The target is a bacterial flavodoxin-like domain-containing protein.

Target sequence: MATLVTYFSAEGTTAAVAKEFAAKIGADLFEIVPEQPYTAADIKWTNPLARCNKEQIGKKDVPVSGTIENFDNYDTVYIGFPIWYGQAPRVVYTFCKGYDWTGKTIHAFATSGGSGIGKTADKLGEYVPGAASVDAKLVHSASEI

Starting minibinder sequence: NKIEEIKEIIENIEGASDQEALEKILSDEELFESLKRFAGLYAGKRYGNFGPLKDMEFDDYELKREYAEYFILLFRDALENPEEFKEVAKLQ

A model of the two together, with the target as the first chain:
Amino acid sequence: MATLVTYFSAEGTTAAVAKEFAAKIGADLFEIVPEQPYTAADIKWTNPLARCNKEQIGKKDVPVSGTIENFDNYDTVYIGFPIWYGQAPRVVYTFCKGYDWTGKTIHAFATSGGSGIGKTADKLGEYVPGAASVDAKLVHSASEI
Amino acid sequence: NKIEEIKEIIENIEGASDQEALEKILSDEELFESLKRFAGLYAGKRYGNFGPLKDMEFDDYELKREYAEYFILLFRDALENPEEFKEVAKLQ
Repeated sequence: MATLVTYFSAEGTTAAVAKEFAAKIGADLFEIVPEQPYTAADIKWTNPLARCNKEQIGKKDVPVSGTIENFDNYDTVYIGFPIWYGQAPRVVYTFCKGYDWTGKTIHAFATSGGSGIGKTADKLGEYVPGAASVDAKLVHSASEI
Repeated sequence: NKIEEIKEIIENIEGASDQEALEKILSDEELFESLKRFAGLYAGKRYGNFGPLKDMEFDDYELKREYAEYFILLFRDALENPEEFKEVAKLQ
């Protein structure tokens, strides 16, 4: 039984939490990387025209880099991300579409600048069909995962 | 007539491609202004941000076009969030 910790991080907070957690439990680690990296301007949520706002509201497909060759070996997957408008960033959903989630246990750990967890698990569930379970938890540190 | 304005926006956006909707919105100033007003109010209700969008004036065509694309995205989002949609429709 193998465990994967995967994550998307825009500003480094999620990355730090994910790396610490994966090391603590001895899990494999994979970063979800968009083909076009986000710049500071891209993630300035106070600008209506910022890339992050247009992508999230417009439900854009955001291409990802890389693949996990032995994804089927993992029974448990932790998915880390910042909360964008009450759910995962679009690039996380693109990552999810690339794999077979049948029978897997999925634990989302979300970081937030002030938002609650909302419907994050329900929305993520739409992109991981066949999963045995999906839950989501708002965290401020690896110990809260 | 605010209900007629909303109905006209729906007729030009629902079922249209992004490019088709954009062309219609940019070619009809009254339609653009109606969409801007709705989208700005909706953004304020749904996201807690961007309320001043309803009052923006555009002297630069490329900026107007970028905001028109954004208003279309907001309207499409509103169609999927009926509570906020109805609240904005009442404000008009």

All structures and binding effects here are model predictions, so experiments might show something different.

The first mutant carries Leu73Val, in the binder's fifth helix, where leucine rests against the target's Lys54, Ile57 and Gly58. The change seems to hurt predicted binding badly. No reliable bound arrangement emerges, perhaps because valine has a shorter reach and is less suited to a helix.

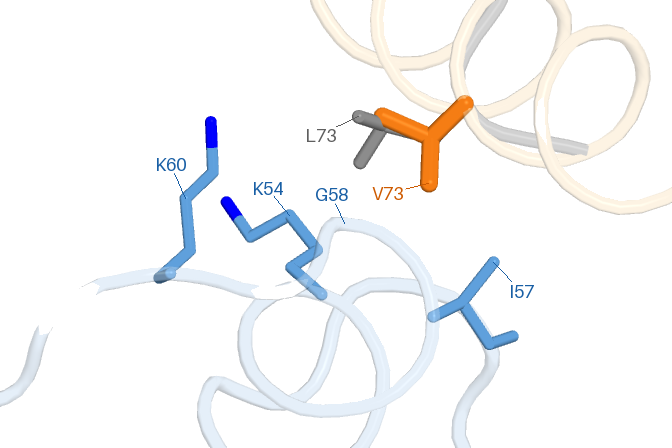
Leu73Val is overlaid on the earlier pose, with the old side chain gray, the new one orange, and target Lys54, Ile57, Gly58 and Lys60 blue. Dashes in these pictures mark polar contacts in a single prediction; the text goes by what most predictions agree on, which may be fewer bonds.

Leu73Phe puts a larger side chain against the same target residues. This mutant is predicted to fall far short of the running best, still the starting design. It too lacks a dependable pose, suggesting that the site needs leucine's shape as well as its hydrophobicity.

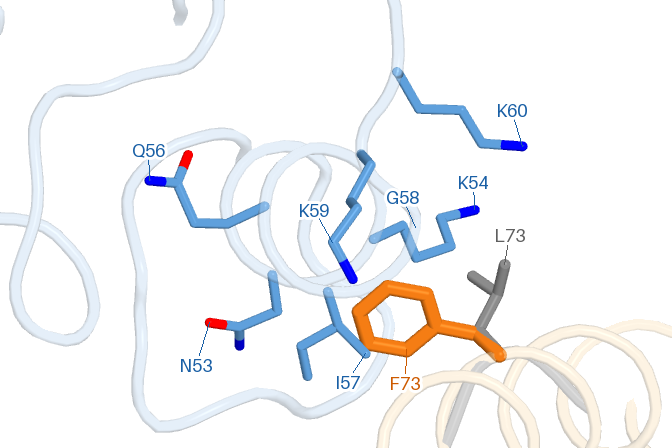
Leu73Phe is overlaid on the earlier pose near target Lys54, Ile57 and Gly58.

Pro52Tyr replaces a residue in the binder's fourth helix that makes no consistent target contact. It appears favorable to predicted binding and joins the running best. The tyrosine only grazes target Thr46 and Pro48, while binder Asp77 loses contact with target Ile57. These contacts hardly explain the gain; removing proline may relax the local backbone.

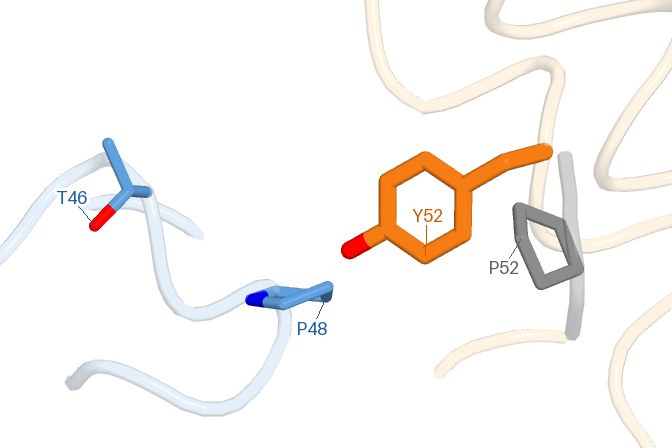
Pro52Tyr is shown with target Thr46 and Pro48.

Leu74Phe/Glu80Tyr alters two fifth-helix residues: a leucine touching target Ile57 and a glutamate forming a salt bridge with target Lys59. With both introduced, predicted affinity falls sharply, and the binder cannot be placed with confidence. Crowding, loss of the charge pair, or both could be responsible.

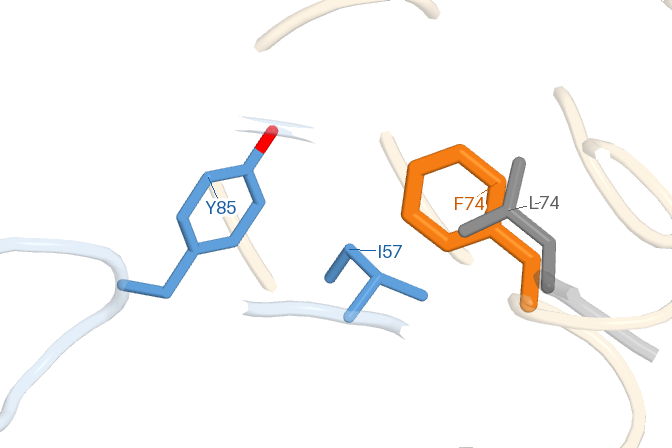
Leu74Phe is shown with target Ile57 and Tyr85.

Tyr67His changes a fifth-helix ring that lies against target Pro48 and Leu49. The computed affinity trails that of the running best. Histidine keeps Leu49 but loses Pro48, although binder Phe50 picks up target Asn47. The smaller, more polar ring probably covers this nonpolar stretch of loop less well.

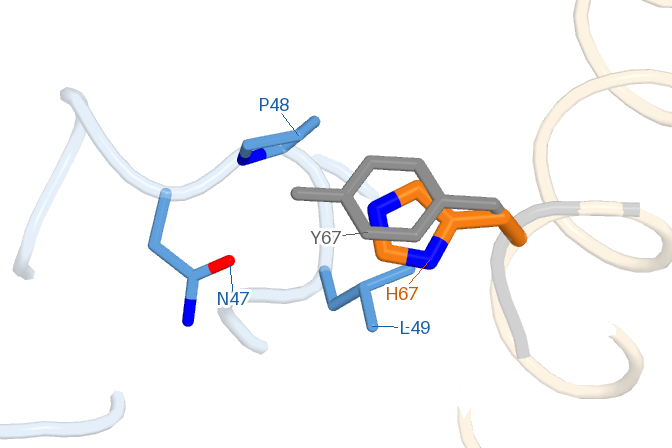
Tyr67His appears beside target Asn47, Pro48 and Leu49.

Tyr70Phe removes the hydroxyl from a fifth-helix residue that touches target Pro48 and Leu49 and hydrogen-bonds to target Tyr85. The change seems to help predicted binding and is carried forward. The hydrogen bond disappears, but the ring keeps its other partners and adds target Lys54 and Ile57, while binder Asp77 regains Ile57. Burying a hydroxyl costs interactions with water, and here closer packing apparently outweighs the bond.

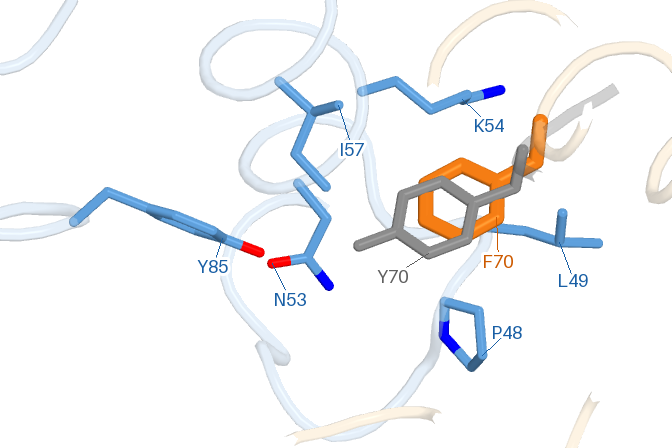
Tyr70Phe appears among target Pro48, Leu49, Asn53, Lys54, Ile57 and Tyr85.

Leu74Phe now comes alone, replacing the leucine beside target Ile57. This mutant is predicted to underperform the running best. The new ring still touches Ile57, but binder Phe70 and Asp77 both lose it, while binder Phe70 gains target Asn53 and binder Leu73 gains target Gly58. The bulk seems to displace its neighbors. The earlier double mutant fares worse still, hinting at a separate cost from Glu80Tyr, though the backgrounds differ.

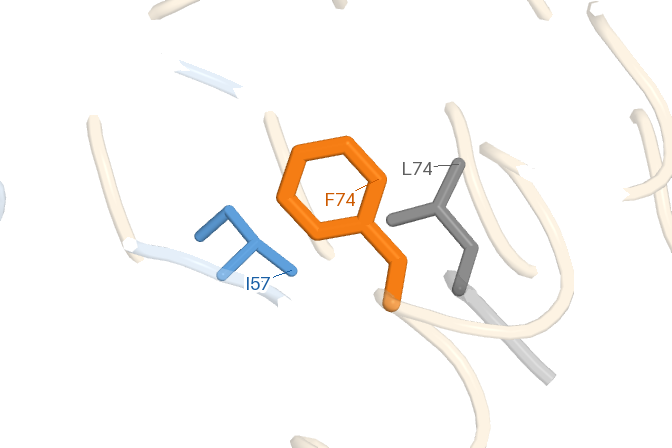
Leu74Phe is shown beside target Ile57.

Asp77Asn neutralizes a fifth-helix residue that contacts target Ile57 and forms a salt bridge with target Lys59. It appears to matter little for predicted binding and is not kept. Asparagine gives up the salt bridge but stays against Ile57 and hydrogen-bonds to its backbone, plausibly an even trade.

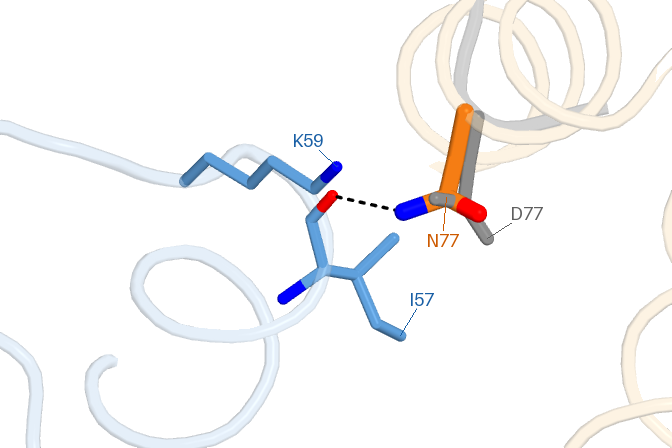
Asp77Asn is shown with target Ile57 and Lys59.

Phe50Ile/Tyr67Ile replaces two binder rings: Phe50, in a loop, touches target Pro48 and Asn53, and Tyr67 touches target Pro48 and Leu49. With the pair introduced, modelled affinity drops steeply, and no convincing complex forms. Branched side chains may be poor substitutes for flat rings around the proline, but neither mutation can be blamed individually.

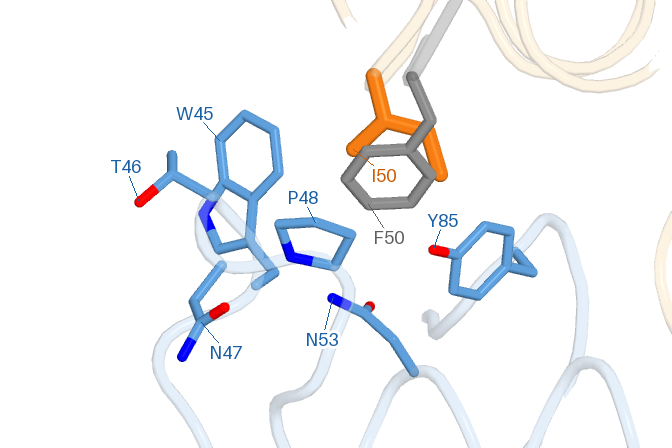
Phe50Ile appears with target Trp45, Thr46, Asn47, Pro48, Asn53 and Tyr85.

Leu74Lys puts a charge where the binder's leucine meets target Ile57. The predicted affinity lags far behind that of the running best. The binder's placement becomes uncertain, probably because a charged group is costly to bury against a hydrocarbon side chain.

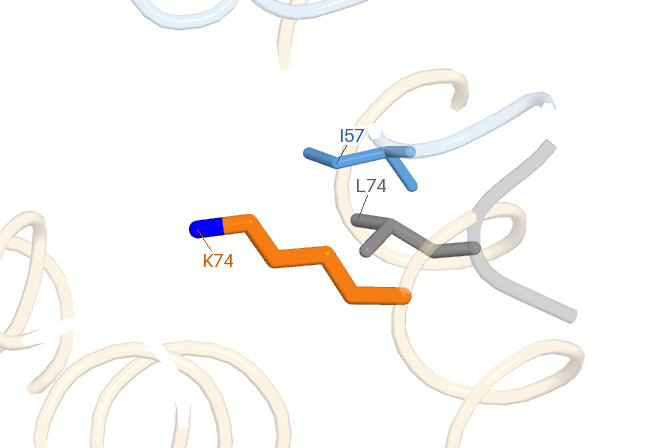
Leu74Lys is shown beside target Ile57.

Tyr67Asp exchanges the ring covering target Pro48 and Leu49 for a short acid. The change seems to do severe harm to predicted binding, leaving no trustworthy pose. Together with the milder loss from histidine, this suggests that the position needs a broad, largely nonpolar face.

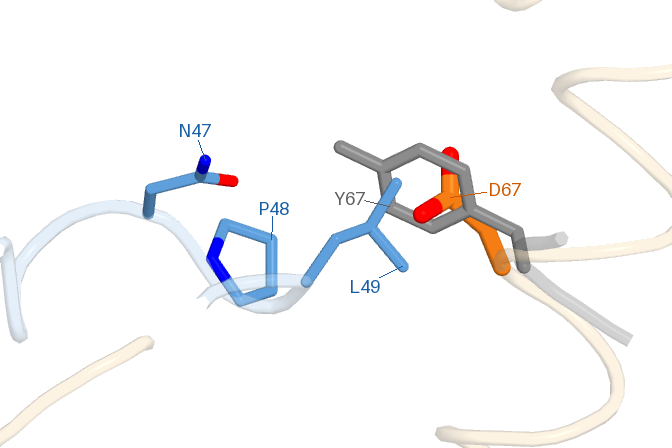
Tyr67Asp appears beside target Asn47, Pro48 and Leu49.

Asp77Leu makes the binder's contact with target Ile57 and Lys59 hydrophobic. This mutant is expected to bind far more weakly than the running best. Leucine only brushes those two residues, and binder Phe70 loses target Lys54, although binder Leu73 gains target Gly58. Unlike asparagine, leucine offers no polar bond in place of the salt bridge, which may explain the difference.

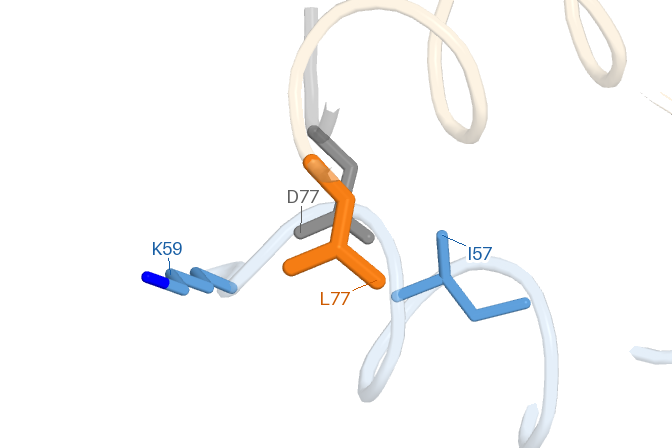
Asp77Leu is shown with target Ile57 and Lys59.

Phe50Val/Tyr67Trp shrinks the binder residue touching target Pro48 and Asn53 and enlarges the one touching target Pro48 and Leu49. The combination appears highly unfavorable to predicted binding. No clear docking emerges: valine may leave a gap, tryptophan may not fit, or both.

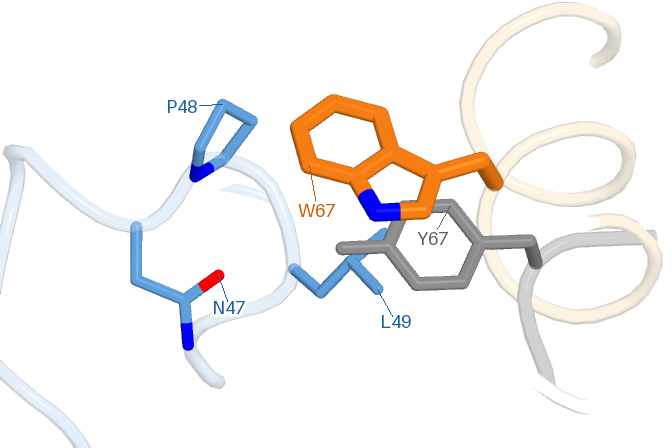
Tyr67Trp appears beside target Asn47, Pro48 and Leu49.

Gly15Asp/Asn49Arg changes two binder loop residues, a glycine with no lasting target contact and an asparagine that just skims target Trp45. With both introduced, predicted affinity rises, and this mutant becomes the running best. Binder Arg49 now lies against Trp45, while Asp15 finds no steady partner. Arginine's long chain and flat cationic tip suit an aromatic ring, making it the likelier contributor, though it is not tested alone.

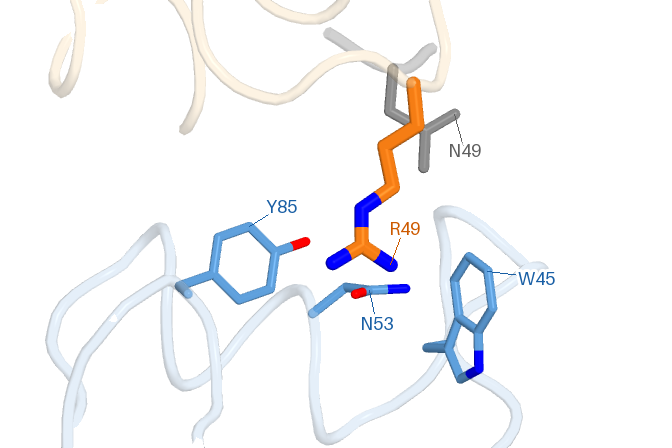
Asn49Arg is shown with target Trp45, Asn53 and Tyr85.

Arg49Asn/Glu69Lys takes that arginine off target Trp45 and reverses the charge of a fifth-helix residue with no regular target contact. The computed affinity trails that of the running best. Binder Asn49 again only skims Trp45, Lys69 makes no stable contact, and binder Glu66 loses target Leu49. This fits a useful role for arginine, but the charge reversal could also contribute.

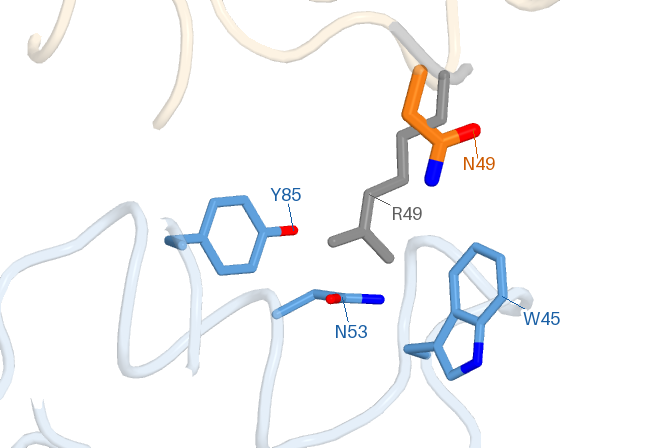
Arg49Asn is shown with target Trp45, Asn53 and Tyr85.

Leu53Phe enlarges a fourth-helix residue that sits against target Pro48. The change seems to do little to predicted binding, so leucine stays. Phenylalanine keeps the Pro48 contact. Elsewhere, binder Phe70 trades target Leu49 for Asn53, binder Phe50 loses Asn53, and binder Leu73 gains target Gly58, shifts that may roughly cancel.

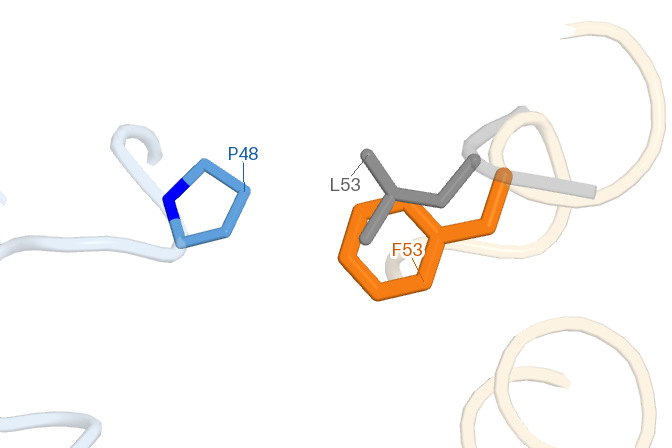
Leu53Phe appears beside target Pro48.

Leu53Trp replaces the same leucine on target Pro48 with a double ring. This mutant is predicted to underperform the running best by a wide margin. Tryptophan still touches Pro48 and binder Phe70 gains target Asn53, so the contacts do not explain the loss. The site may simply accommodate one ring more easily than two.

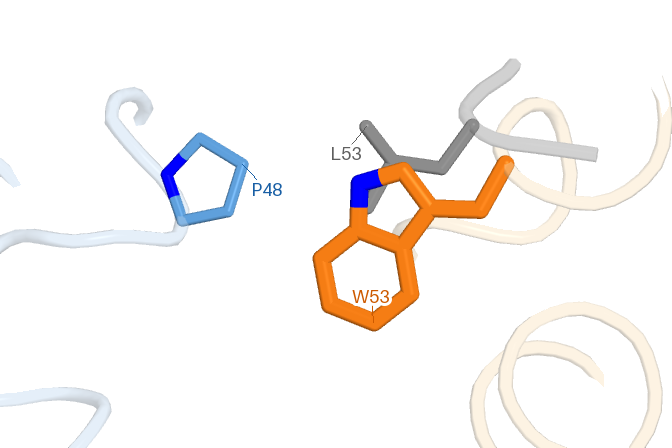
Leu53Trp appears beside target Pro48.

The best design overall carries Gly15Asp/Asn49Arg/Pro52Tyr/Tyr70Phe. It is predicted to bind far better than the starting design, with a confidently modelled interface.

Final sequence: NKIEEIKEIIENIEDASDQEALEKILSDEELFESLKRFAGLYAGKRYGRFGYLKDMEFDDYELKREYAEFFILLFRDALENPEEFKEVAKLQ

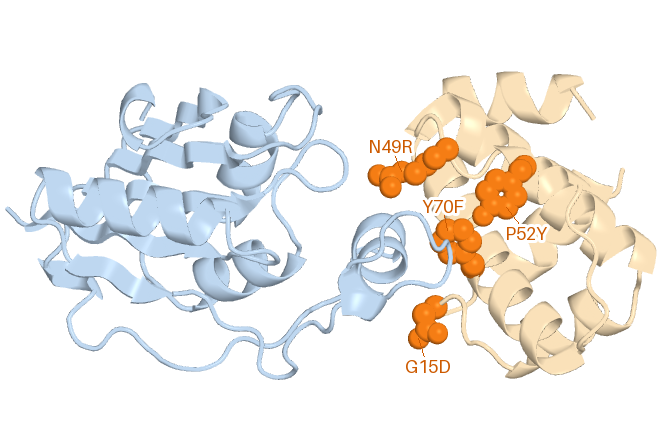
The final complex shows the target in pale blue and the binder in pale orange, with Gly15Asp/Asn49Arg/Pro52Tyr/Tyr70Phe as orange spheres.

Against this target, the predictions favor a binder that surrounds the target's Pro48 and Leu49 loop with well-fitted nonpolar surface. Binder Phe50, Tyr67 and Phe70 supply the rings, with Phe70 also reaching target Lys54 and Ile57 and doing better without a hydroxyl. Binder position 53 accepts leucine or phenylalanine, and position 52 prefers tyrosine to proline despite little contact.

Along the target's Lys54 to Gly58 stretch, the predictions favor leucine at binder positions 73 and 74. Next to them, position 77 needs a polar group, either aspartate or asparagine, and Glu80 is probably worth keeping opposite target Lys59. Binder Arg49 appears useful against target Trp45, although that evidence comes only from paired mutations. Binder Tyr47, on target Ile57 and Tyr85, and binder Glu66, on target Leu49, complete the interface but are untested.

The substitutions to avoid, as modelled, are valine or phenylalanine at 73, phenylalanine or lysine at 74, histidine or aspartate at 67, leucine at 77, tryptophan at 53, and a smaller branched residue at 50 combined with a change at 67.